The target is an EpsD-family peptidyl-prolyl cis-trans isomerase from Sphingomonadaceae.

Target sequence: MALLLLAGCQKTPKGQVIAIVNGDEISIEQLSAEIRDIAVPDSMDRTQLRKAILQGLIDRHLEVEEARKRGLDKTPEFVLLKKRNEEELLASLLGEKVAATVPMPVDTEIRDYIYANPLQFARRQRLFMDQLAFAPPKNRASLSVLADAHSMDEAVAALQSIGIVPARGQGVIDTGQTEPGVARQLDEAPEGEPILLPQGDRLIVGVITRREPIAMPPAESRLAAGLAVRGATLLRESQAQVAAARSTAKISYEPGYEPEKAPAAK

Starting minibinder: MDEEEESEAFFEEALKYIMEFLKKELEEGGEDLSDETLAEAIKALAEQLNGNKKKSRLKRLVRKLRRFYKKLRRR

Structure prediction before any mutation:
């Protein structure tokens, strides 16, 4: 029992204590952490701001004390949520440690990515579209009637022939912000040709009416490419770390919880 | 759900990369960073966050980026 009272091991250099709430200390560091995320106008009285933030810290501390008195920290809901939050935090900290081992992309990787993805960069464009929007039919195969439509008027007629009354409108697509396969399909589309695209839980049939180039300044291109290259590497390294851990793990299941063949098992 | 959790570490790394990129461009580019440059950095950060469930987190990260950018430009 006396072994745990070694005061030298429990104290660290800390900031000034600025309040005591029922015997619990609130430090200047805690106050500073709360203020760090607030945009403070230069004209604001910083002393009054600090006092107001401190009252919020005190209020929160008192609310937590009341929650503990009511046993909320011992409920099954809290115990499970706390466990989940702790696991999420630790997984995030591991992700940060993995990221520290990944070098920043070099200029050649960035350049190669830019050249390999022209619809995101050199040929990035805004596509203006005349659109027909509708709910997917139960029989998706009935949409094959669109194969013979080569204009918007023909697309309207085709949809009407299978009982669909589409909402007509206009839309804009940025090829640099669209799924690459869809962007390529739109880039390759003949002028006037109706194209079927997903839009959330609906479908659209669109005809491109105008194409506008979007200029990508070199610095903005390097930023976007660098983010993409680094992001892909970080994902790959994270997945490899989990895969390595799974390869040596002992995993058993309750009957009925066995996974169906997940393709990502390796 | 699982997608939201997997992307959290990438959010912080995206912010970190953007900050280092801006610092490098200022030090090596020779031109002052513009409000347009900041707007593009914020757009890039938002594109990493896809979806409505991340709006509060995006606000926090954008605030950190704006504060960093103001400090960087004052030098």
């Amino acid at each position: 029992m006396a072994l745990l009272l070694l005061a030298g091991c429990q104290k660290t250099p800390k900031g000034q204590v600025i309040a005591i709430v029922n015997g619990d200390e609130i430090s200047i560091e805690q106050l500073s952490a709360e203020i760090r995320d607030i945009a403070v106008p230069d004209s604001m009285d910083r002393t009054q701001l600090r006092k107001a933030i401190l009252q919020g810290l005190i209020d929160r501390h008192l609310e937590v004390e009341e929650a503990r008195k009511r046993g909320l920290d011992k409920t099954p809901e809290f115990v499970l949520l706390k466990k989940r939050n702790e696991e999420e935090l630790l997984a995030s900290l591991l992700g940060e440690k993995v990221a520290a081992t990944v070098p920043m992309p070099v200029d050649t990787e960035i350049r190669d990515y830019i050249y390999a993805n022209p619809l995101q960069f050199a040929r990035r464009q805004r596509l203006f579209m005349d659109q027909l929007a509708f709910a997917p039919p139960k029989n998706r195969a009935s949409l094959s009637v669109l194969a013979d439509a080569h204009s918007m008027d023909e697309a309207v007629a085709a949809l009407q022939s299978i009982g669909i009354v589409p909402a007509r409108g206009q839309g804009v697509i940025d090829t640099g912000q669209t799924e690459p396969g869809v962007a390529r399909q739109l880039d390759e589309a003949p002028e006037g040709e109706p194209i079927l695209l997903p839009q959330g839980d609906r479908l659209i049939v669109g005809v491109i009416t105008r194409r506008e180039p979007i200029a990508m300044p070199p610095a903005e291109s390097r930023l976007a490419a660098g983010l993409a290259v680094r992001g892909a590497t970080l994902l790959r390294e994270s997945q490899a770390q989990v895969a390595a851990a799974r390869s040596t793990a002992k995993i058993s299941y309750e009957p009925g919880y066995e996974p169906e063949k997940a393709p990502a098992a390796k | 759900m699982d997608e939201e959790e997997e992307s959290e570490a990438f959010f912080e790394e995206a912010l970190k990369y953007i900050m280092e990129f801006l610092k490098k461009e200022l030090e090596e580019g020779g031109e002052d960073l513009s409000d347009e440059t900041l707007a593009e950095a914020i757009k890039a950060l938002a594109e990493q966050l896809n979806g409505n469930k991340k709006k509060s987190r995006l606000k926090r990260l954008v605030r950190k980026l704006r504060r960093f950018y103001k400090k960087l430009r004052r030098r």

All structures and binding outcomes here are computed predictions, and none has been measured in an experiment.

What happens when the binder's first helix takes Ala9Thr, Ala14Phe and Tyr17Val? The alanines only graze the target, while Tyr17 lies against its Met104, Pro105, Leu223, Gly226, Leu227 and Arg230. The trio is predicted to impair binding, and the starting design stays. The variant cannot be placed reliably on the target. Losing tyrosine's broad ring is a plausible cause, though the other replacements may contribute.

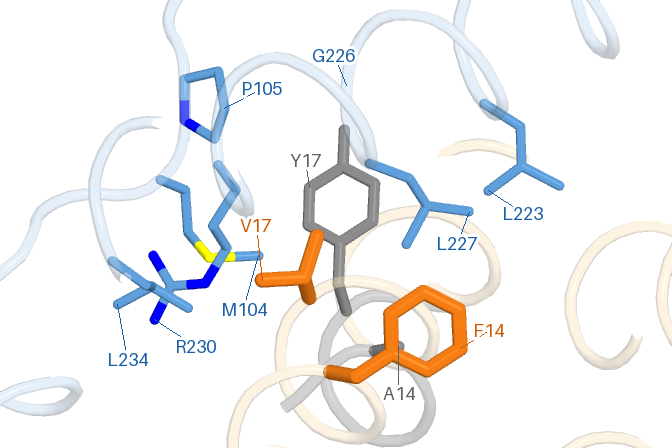
Tyr17Val and Ala14Phe overlaid on the earlier pose near target Met104, Leu223 and Leu227, with old side chains gray, new ones orange and target residues blue. In every panel, a dashed line is a polar contact in that particular model; the text goes by what most predictions agree on, which may be fewer bonds.

How does the binder fare with Glu36Phe, Ala44Val and Lys64Met? On its second helix, Glu36 brushes target Glu220, and Ala44 brushes target Leu223 and Leu227. Lys64, on the third, has no lasting contact. Predicted affinity is lower, so the set is dropped. With no trustworthy pose, there are no contacts to explain why.

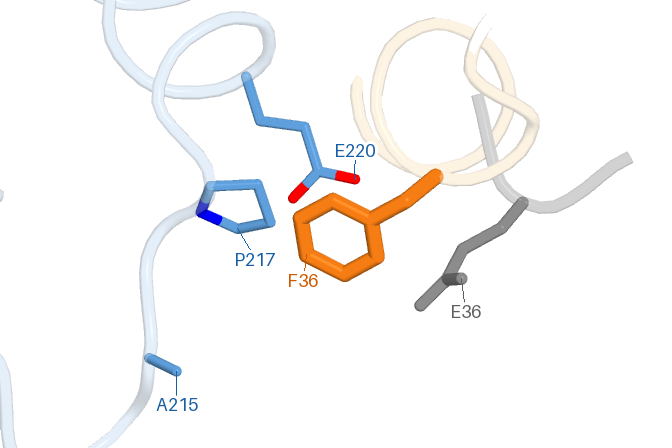
Glu36Phe overlaid on the earlier pose beside target Pro217 and Glu220.

What about Ala41Leu, Glu47Asp and Arg67Lys? Binder Ala41 skims target Leu223, Glu47 hydrogen-bonds to target Gln177, and Arg67 to the backbone of target Arg36. Predicted binding is about the same, and none is kept. In a shifted pose, Leu41 settles against Leu223, Asp47 loses touch, and Lys67 forms a salt bridge with target Asp42. Gains and losses may cancel.

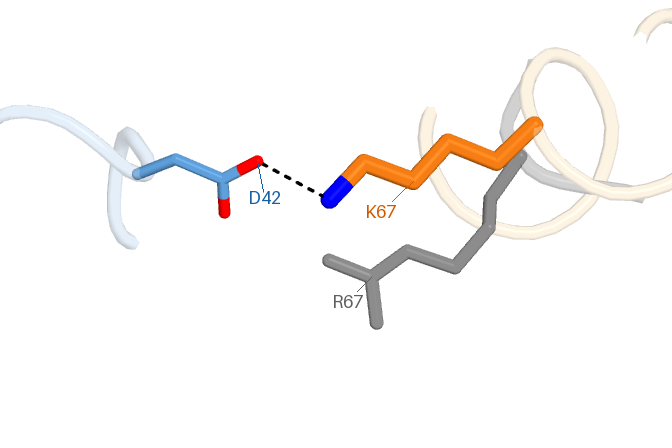
Arg67Lys near target Asp42, with the old binder overlaid on the new pose.

What does Glu40Ile do alone? Glu40, on the binder's second helix, presses against target Glu220, putting two negative charges together. Predicted affinity is far higher, making this the best design so far. Ile40 rests against target Pro217 and Glu220, although binder Phe10 loses contact with target Leu234. The replacement probably helps by removing repulsion while supplying a nonpolar surface suited to the proline ring.

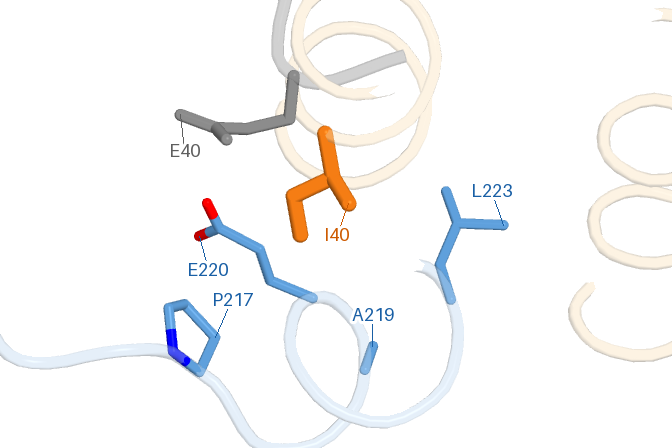
Glu40Ile among target Pro217, Ala219, Glu220 and Leu223.

With Ile40 in place, what comes of Phe10Leu, Phe11Ala and Arg73Lys? None of these binder residues, on the first and third helices, holds a steady target contact in the current model. Predicted binding barely moves, and the set is left behind. The new side chains also stay clear of the target, which may be why. Elsewhere, binder Glu13 loses target Ala99, and binder Glu28 approaches the similarly charged target Asp107.

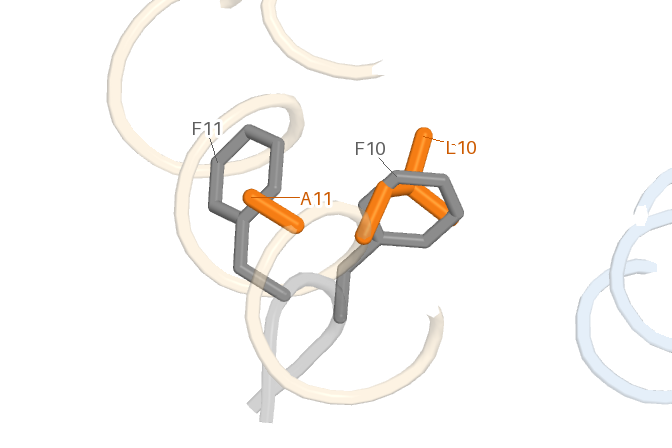
Phe10Leu and Phe11Ala, with no target residue close enough to draw.

Does Asp2Ser matter? Asp2 sits at the binder's loose N-terminal end, without a regular partner on the target. The prediction is essentially unchanged, so aspartate stays. Serine finds no partner either, suggesting that this charge counts for little.

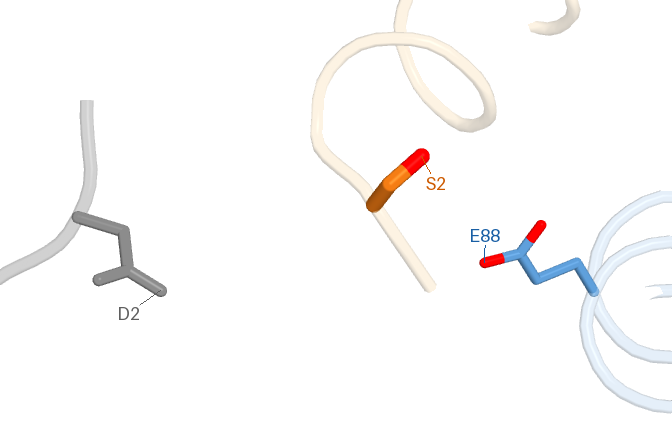
Asp2Ser near target Glu88, with the old binder overlaid on the new pose.

What do Thr37Leu and Asn50Lys bring? Neither Thr37, on the binder's second helix, nor Asn50, in the following loop, consistently touches the target. The pair is predicted to improve binding and joins the best design so far. Leu37 just reaches target Ala219, while Lys50 has no steady contact in this model. Leucine may extend the nonpolar surface near Ile40 or stabilize the helix, but such slight contact explains little, and neither replacement is tested alone.

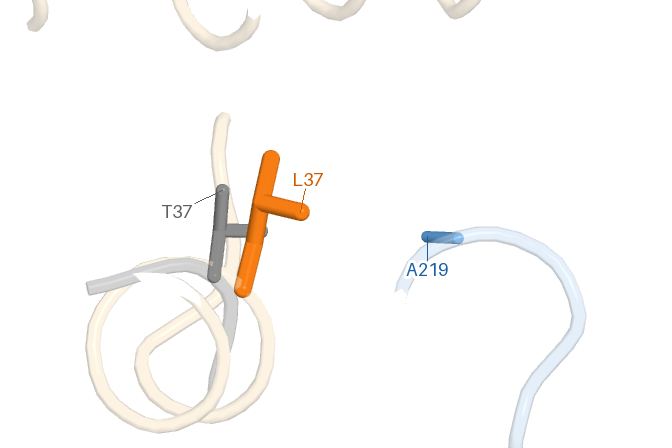
Thr37Leu beside target Ala219.

And Ala9Phe with Leu33Lys and Leu49Met? Binder Ala9 only brushes target Ser92, while Leu33, in a loop, and Leu49, on the second helix, make no lasting contact. Predicted affinity is higher, and all three are carried forward. Phe9 now lies across target Gly95, Glu96 and Ala99, whereas Lys33 and Met49 remain off the interface. Glycine and alanine leave room on a helix surface for a flat ring, so Phe9 is the likeliest contributor, though its effect is not isolated.

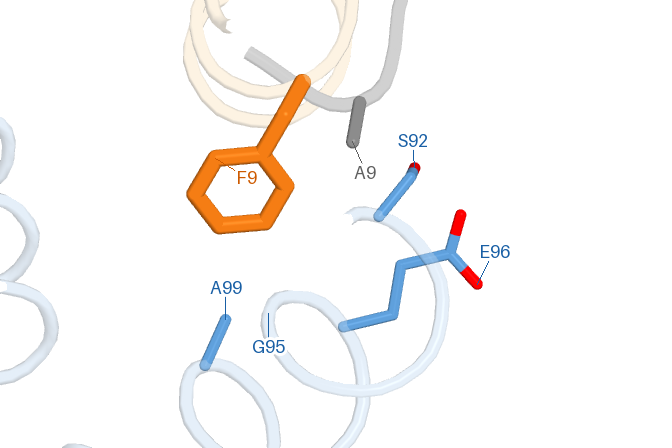
Ala9Phe against target Ser92, Gly95, Glu96 and Ala99.

What effect does Glu6Met have? Glu6, early in the binder's first helix, has no stable hold on the target. Predicted affinity stays level, and the replacement is set aside. Met6 grazes target Ser238, probably too lightly to matter.

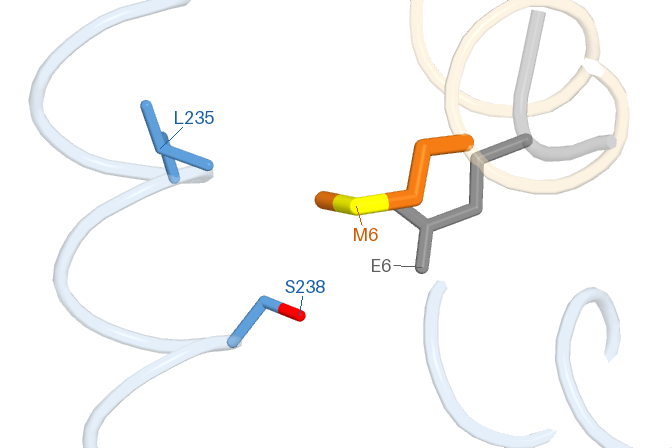
Glu6Met near target Leu235 and Ser238.

Is it different when Glu6Met comes with Lys71Arg? Like Glu6, Lys71 on the binder's third helix has no steady target partner. Predicted binding is much as before, and neither is adopted. Both new residues stay off the target, so little effect would be expected, although binder Tyr17 regains contact with target Arg230.

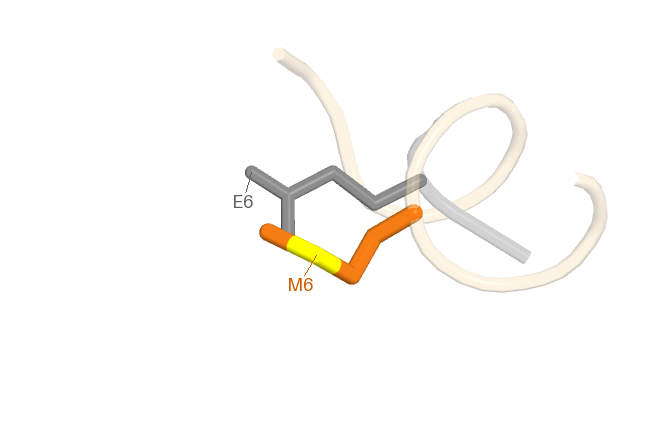
Glu6Met, with no target residue within drawing range.

How does Asp2Ser behave in the present design? Binder Asp2 still makes no lasting contact. There is no appreciable change in predicted affinity, so aspartate remains. Ser2 now brushes target Glu88, but a passing touch from a flexible end is probably worth little.

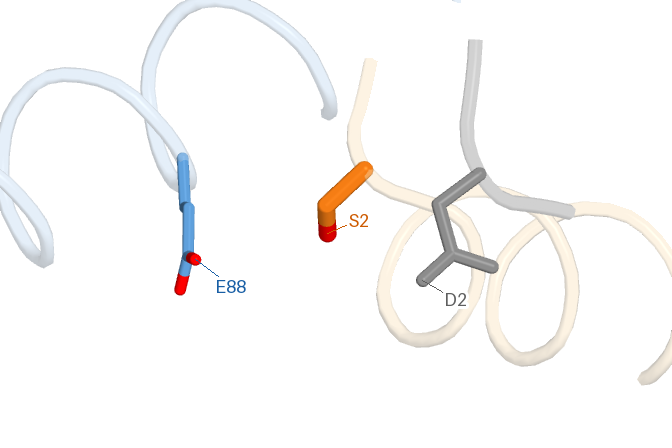
Asp2Ser and target Glu88, with the old binder superimposed on the new pose.

What if Glu6Met, Phe10Leu and Ala44Gly come together? In the best design so far, binder Glu6 is unengaged, Phe10 rests on target Leu234 and Leu235, and Ala44 on target Leu223. Predicted binding holds about steady, and the set is not kept. Met6 reaches Leu235 and binder Ile40 gains target Ala219 and Leu223, but Leu10 and Gly44 make only glancing contact. Binder Phe9 also loses target Glu96, and Arg63 loses target Ala39. Packing seems to be redistributed without net gain.

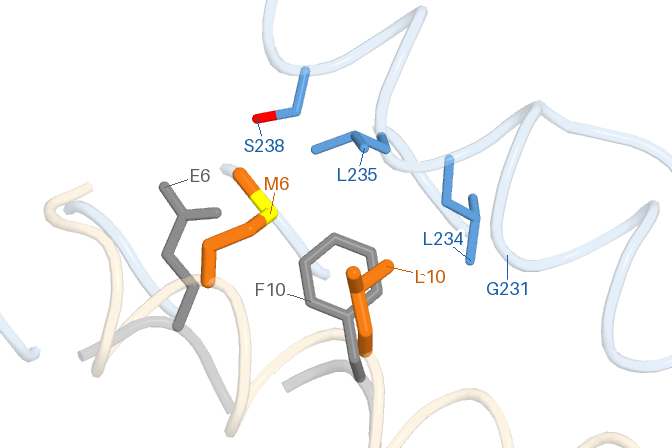
Phe10Leu and Glu6Met near target Gly231, Leu234, Leu235 and Ser238.

What does Phe10Tyr change? It adds a hydroxyl to the binder ring that covers target Leu234 and Leu235. Predicted affinity is similar, and phenylalanine stays. Tyr10 covers the same leucines, which offer its hydroxyl no side-chain hydrogen bond. A new salt bridge between binder Arg67 and target Asp42 brings no evident benefit.

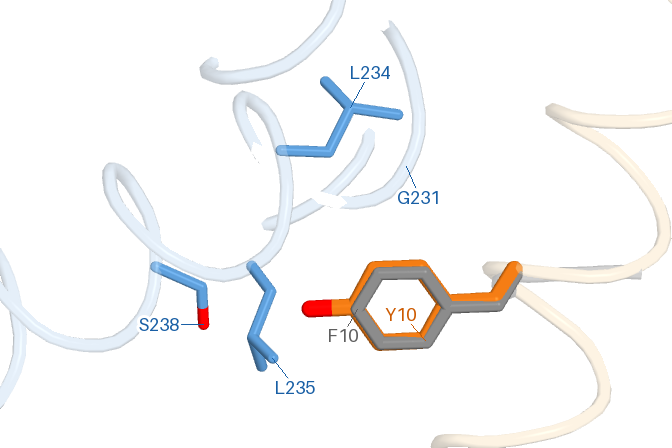
Phe10Tyr beside target Leu234 and Leu235.

And Phe10Trp? This puts a larger ring system where binder Phe10 meets those two target leucines. The predicted effect is negligible, so it is passed over. Trp10 keeps Leu234 but loses Leu235, suggesting that this spot accepts extra bulk without rewarding it.

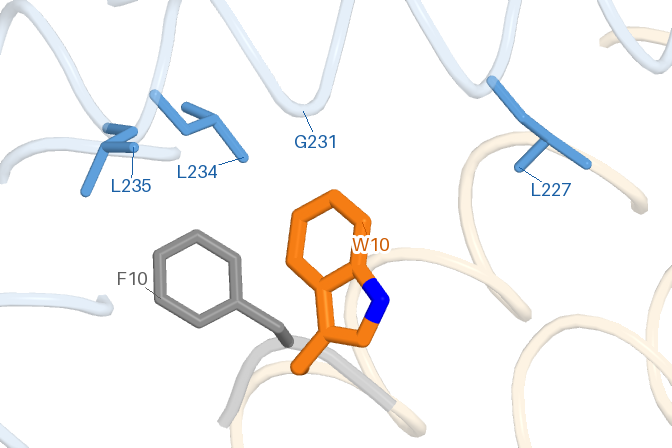
Phe10Trp near target Leu227, Gly231, Leu234 and Leu235.

What happens when Phe10Tyr is combined with Ala41Val and Glu47Asp? Binder Phe10 lies on the leucine pair, Ala41 skims target Leu223, and Glu47 now sits near the like charge of target Glu220. Predicted affinity is far lower, and the set is discarded. Tyr10 and Val41 keep the old contacts, while Asp47 has none. Binder Phe9, Lys43 and Gln48 lose their packing against target Ala99, Glu220 and Leu227, respectively.

Since Tyr10 is neutral alone, suspicion falls on the second helix. Valine and aspartate both suit helices less well than the residues they replace, and may unsettle it. Asp47 was tolerated alongside Leu41 in an earlier design, so valine or the combination is the likelier cause.

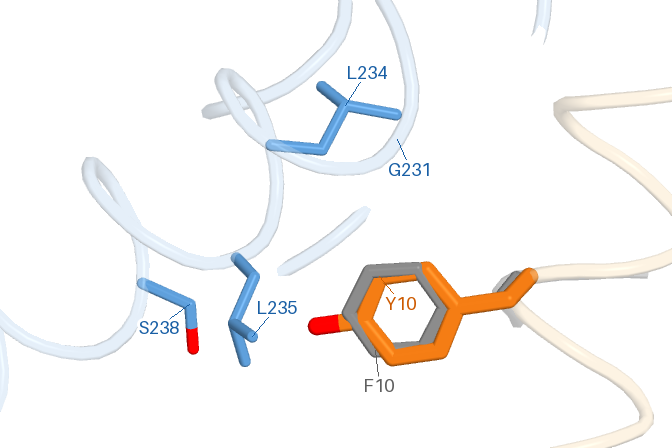
Phe10Tyr with target Gly231, Leu234, Leu235 and Ser238.

What about Ala41Gly on its own? It removes the binder methyl group that skims target Leu223. Predicted binding is practically unchanged, and alanine is retained. Gly41 still grazes Leu223, while binder Lys50 gains contact with target Gln177 and Lys24 loses its salt bridge to target Asp107. Glycine also favors helices poorly, so helix preference alone is unlikely to explain the previous trial. Valine's branched shape may matter too.

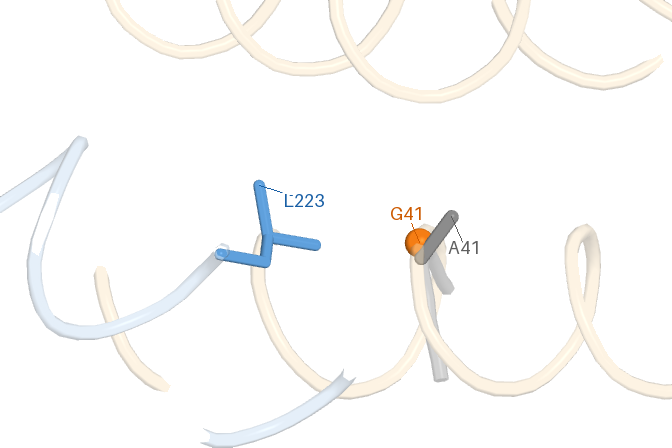
Ala41Gly beside target Leu223.

The best design overall carries Ala9Phe, Leu33Lys, Thr37Leu, Glu40Ile, Leu49Met and Asn50Lys. Its predicted affinity is far higher than the starting design's, and its interface is modelled with confidence.

Final sequence: MDEEEESEFFFEEALKYIMEFLKKELEEGGEDKSDELLAIAIKALAEQMKGNKKKSRLKRLVRKLRRFYKKLRRR

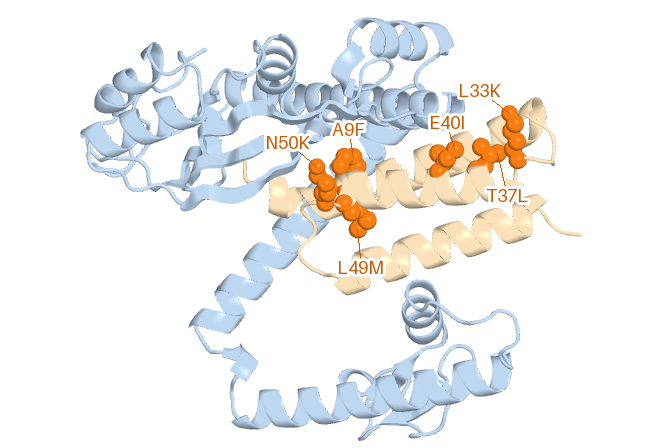
The final complex, with the target pale blue, the binder pale orange and side chains that differ from the start as orange spheres.

For this target, the predictions favor broad nonpolar coverage of the helix bearing Leu223, Leu227, Leu234 and Leu235. Binder Tyr17, Ile18 and Phe21 supply much of it, helped by Ala44 and Gln48, with Tyr17 also reaching target Met104 and Pro105. Binder position 10 accepts any of the aromatic rings tried, and a ring at position 9 appears to suit target Gly95 and Ala99. The clearest preference is for a nonpolar side chain such as isoleucine at binder position 40, beside target Pro217 and Glu220.

Around that core, the model pairs opposite charges: binder Glu13 with target Arg230, Lys24 with Asp107, Glu25 with Arg222, Lys43 with Glu220, and Lys70 with Asp42. Binder Lys50 adds a hydrogen bond to target Gln177. Replacements at binder positions 2 and 6 offer little. The predictions argue against glutamate at binder position 40 and, more tentatively because these were tried only in groups, against valine at 17, 41 or 44.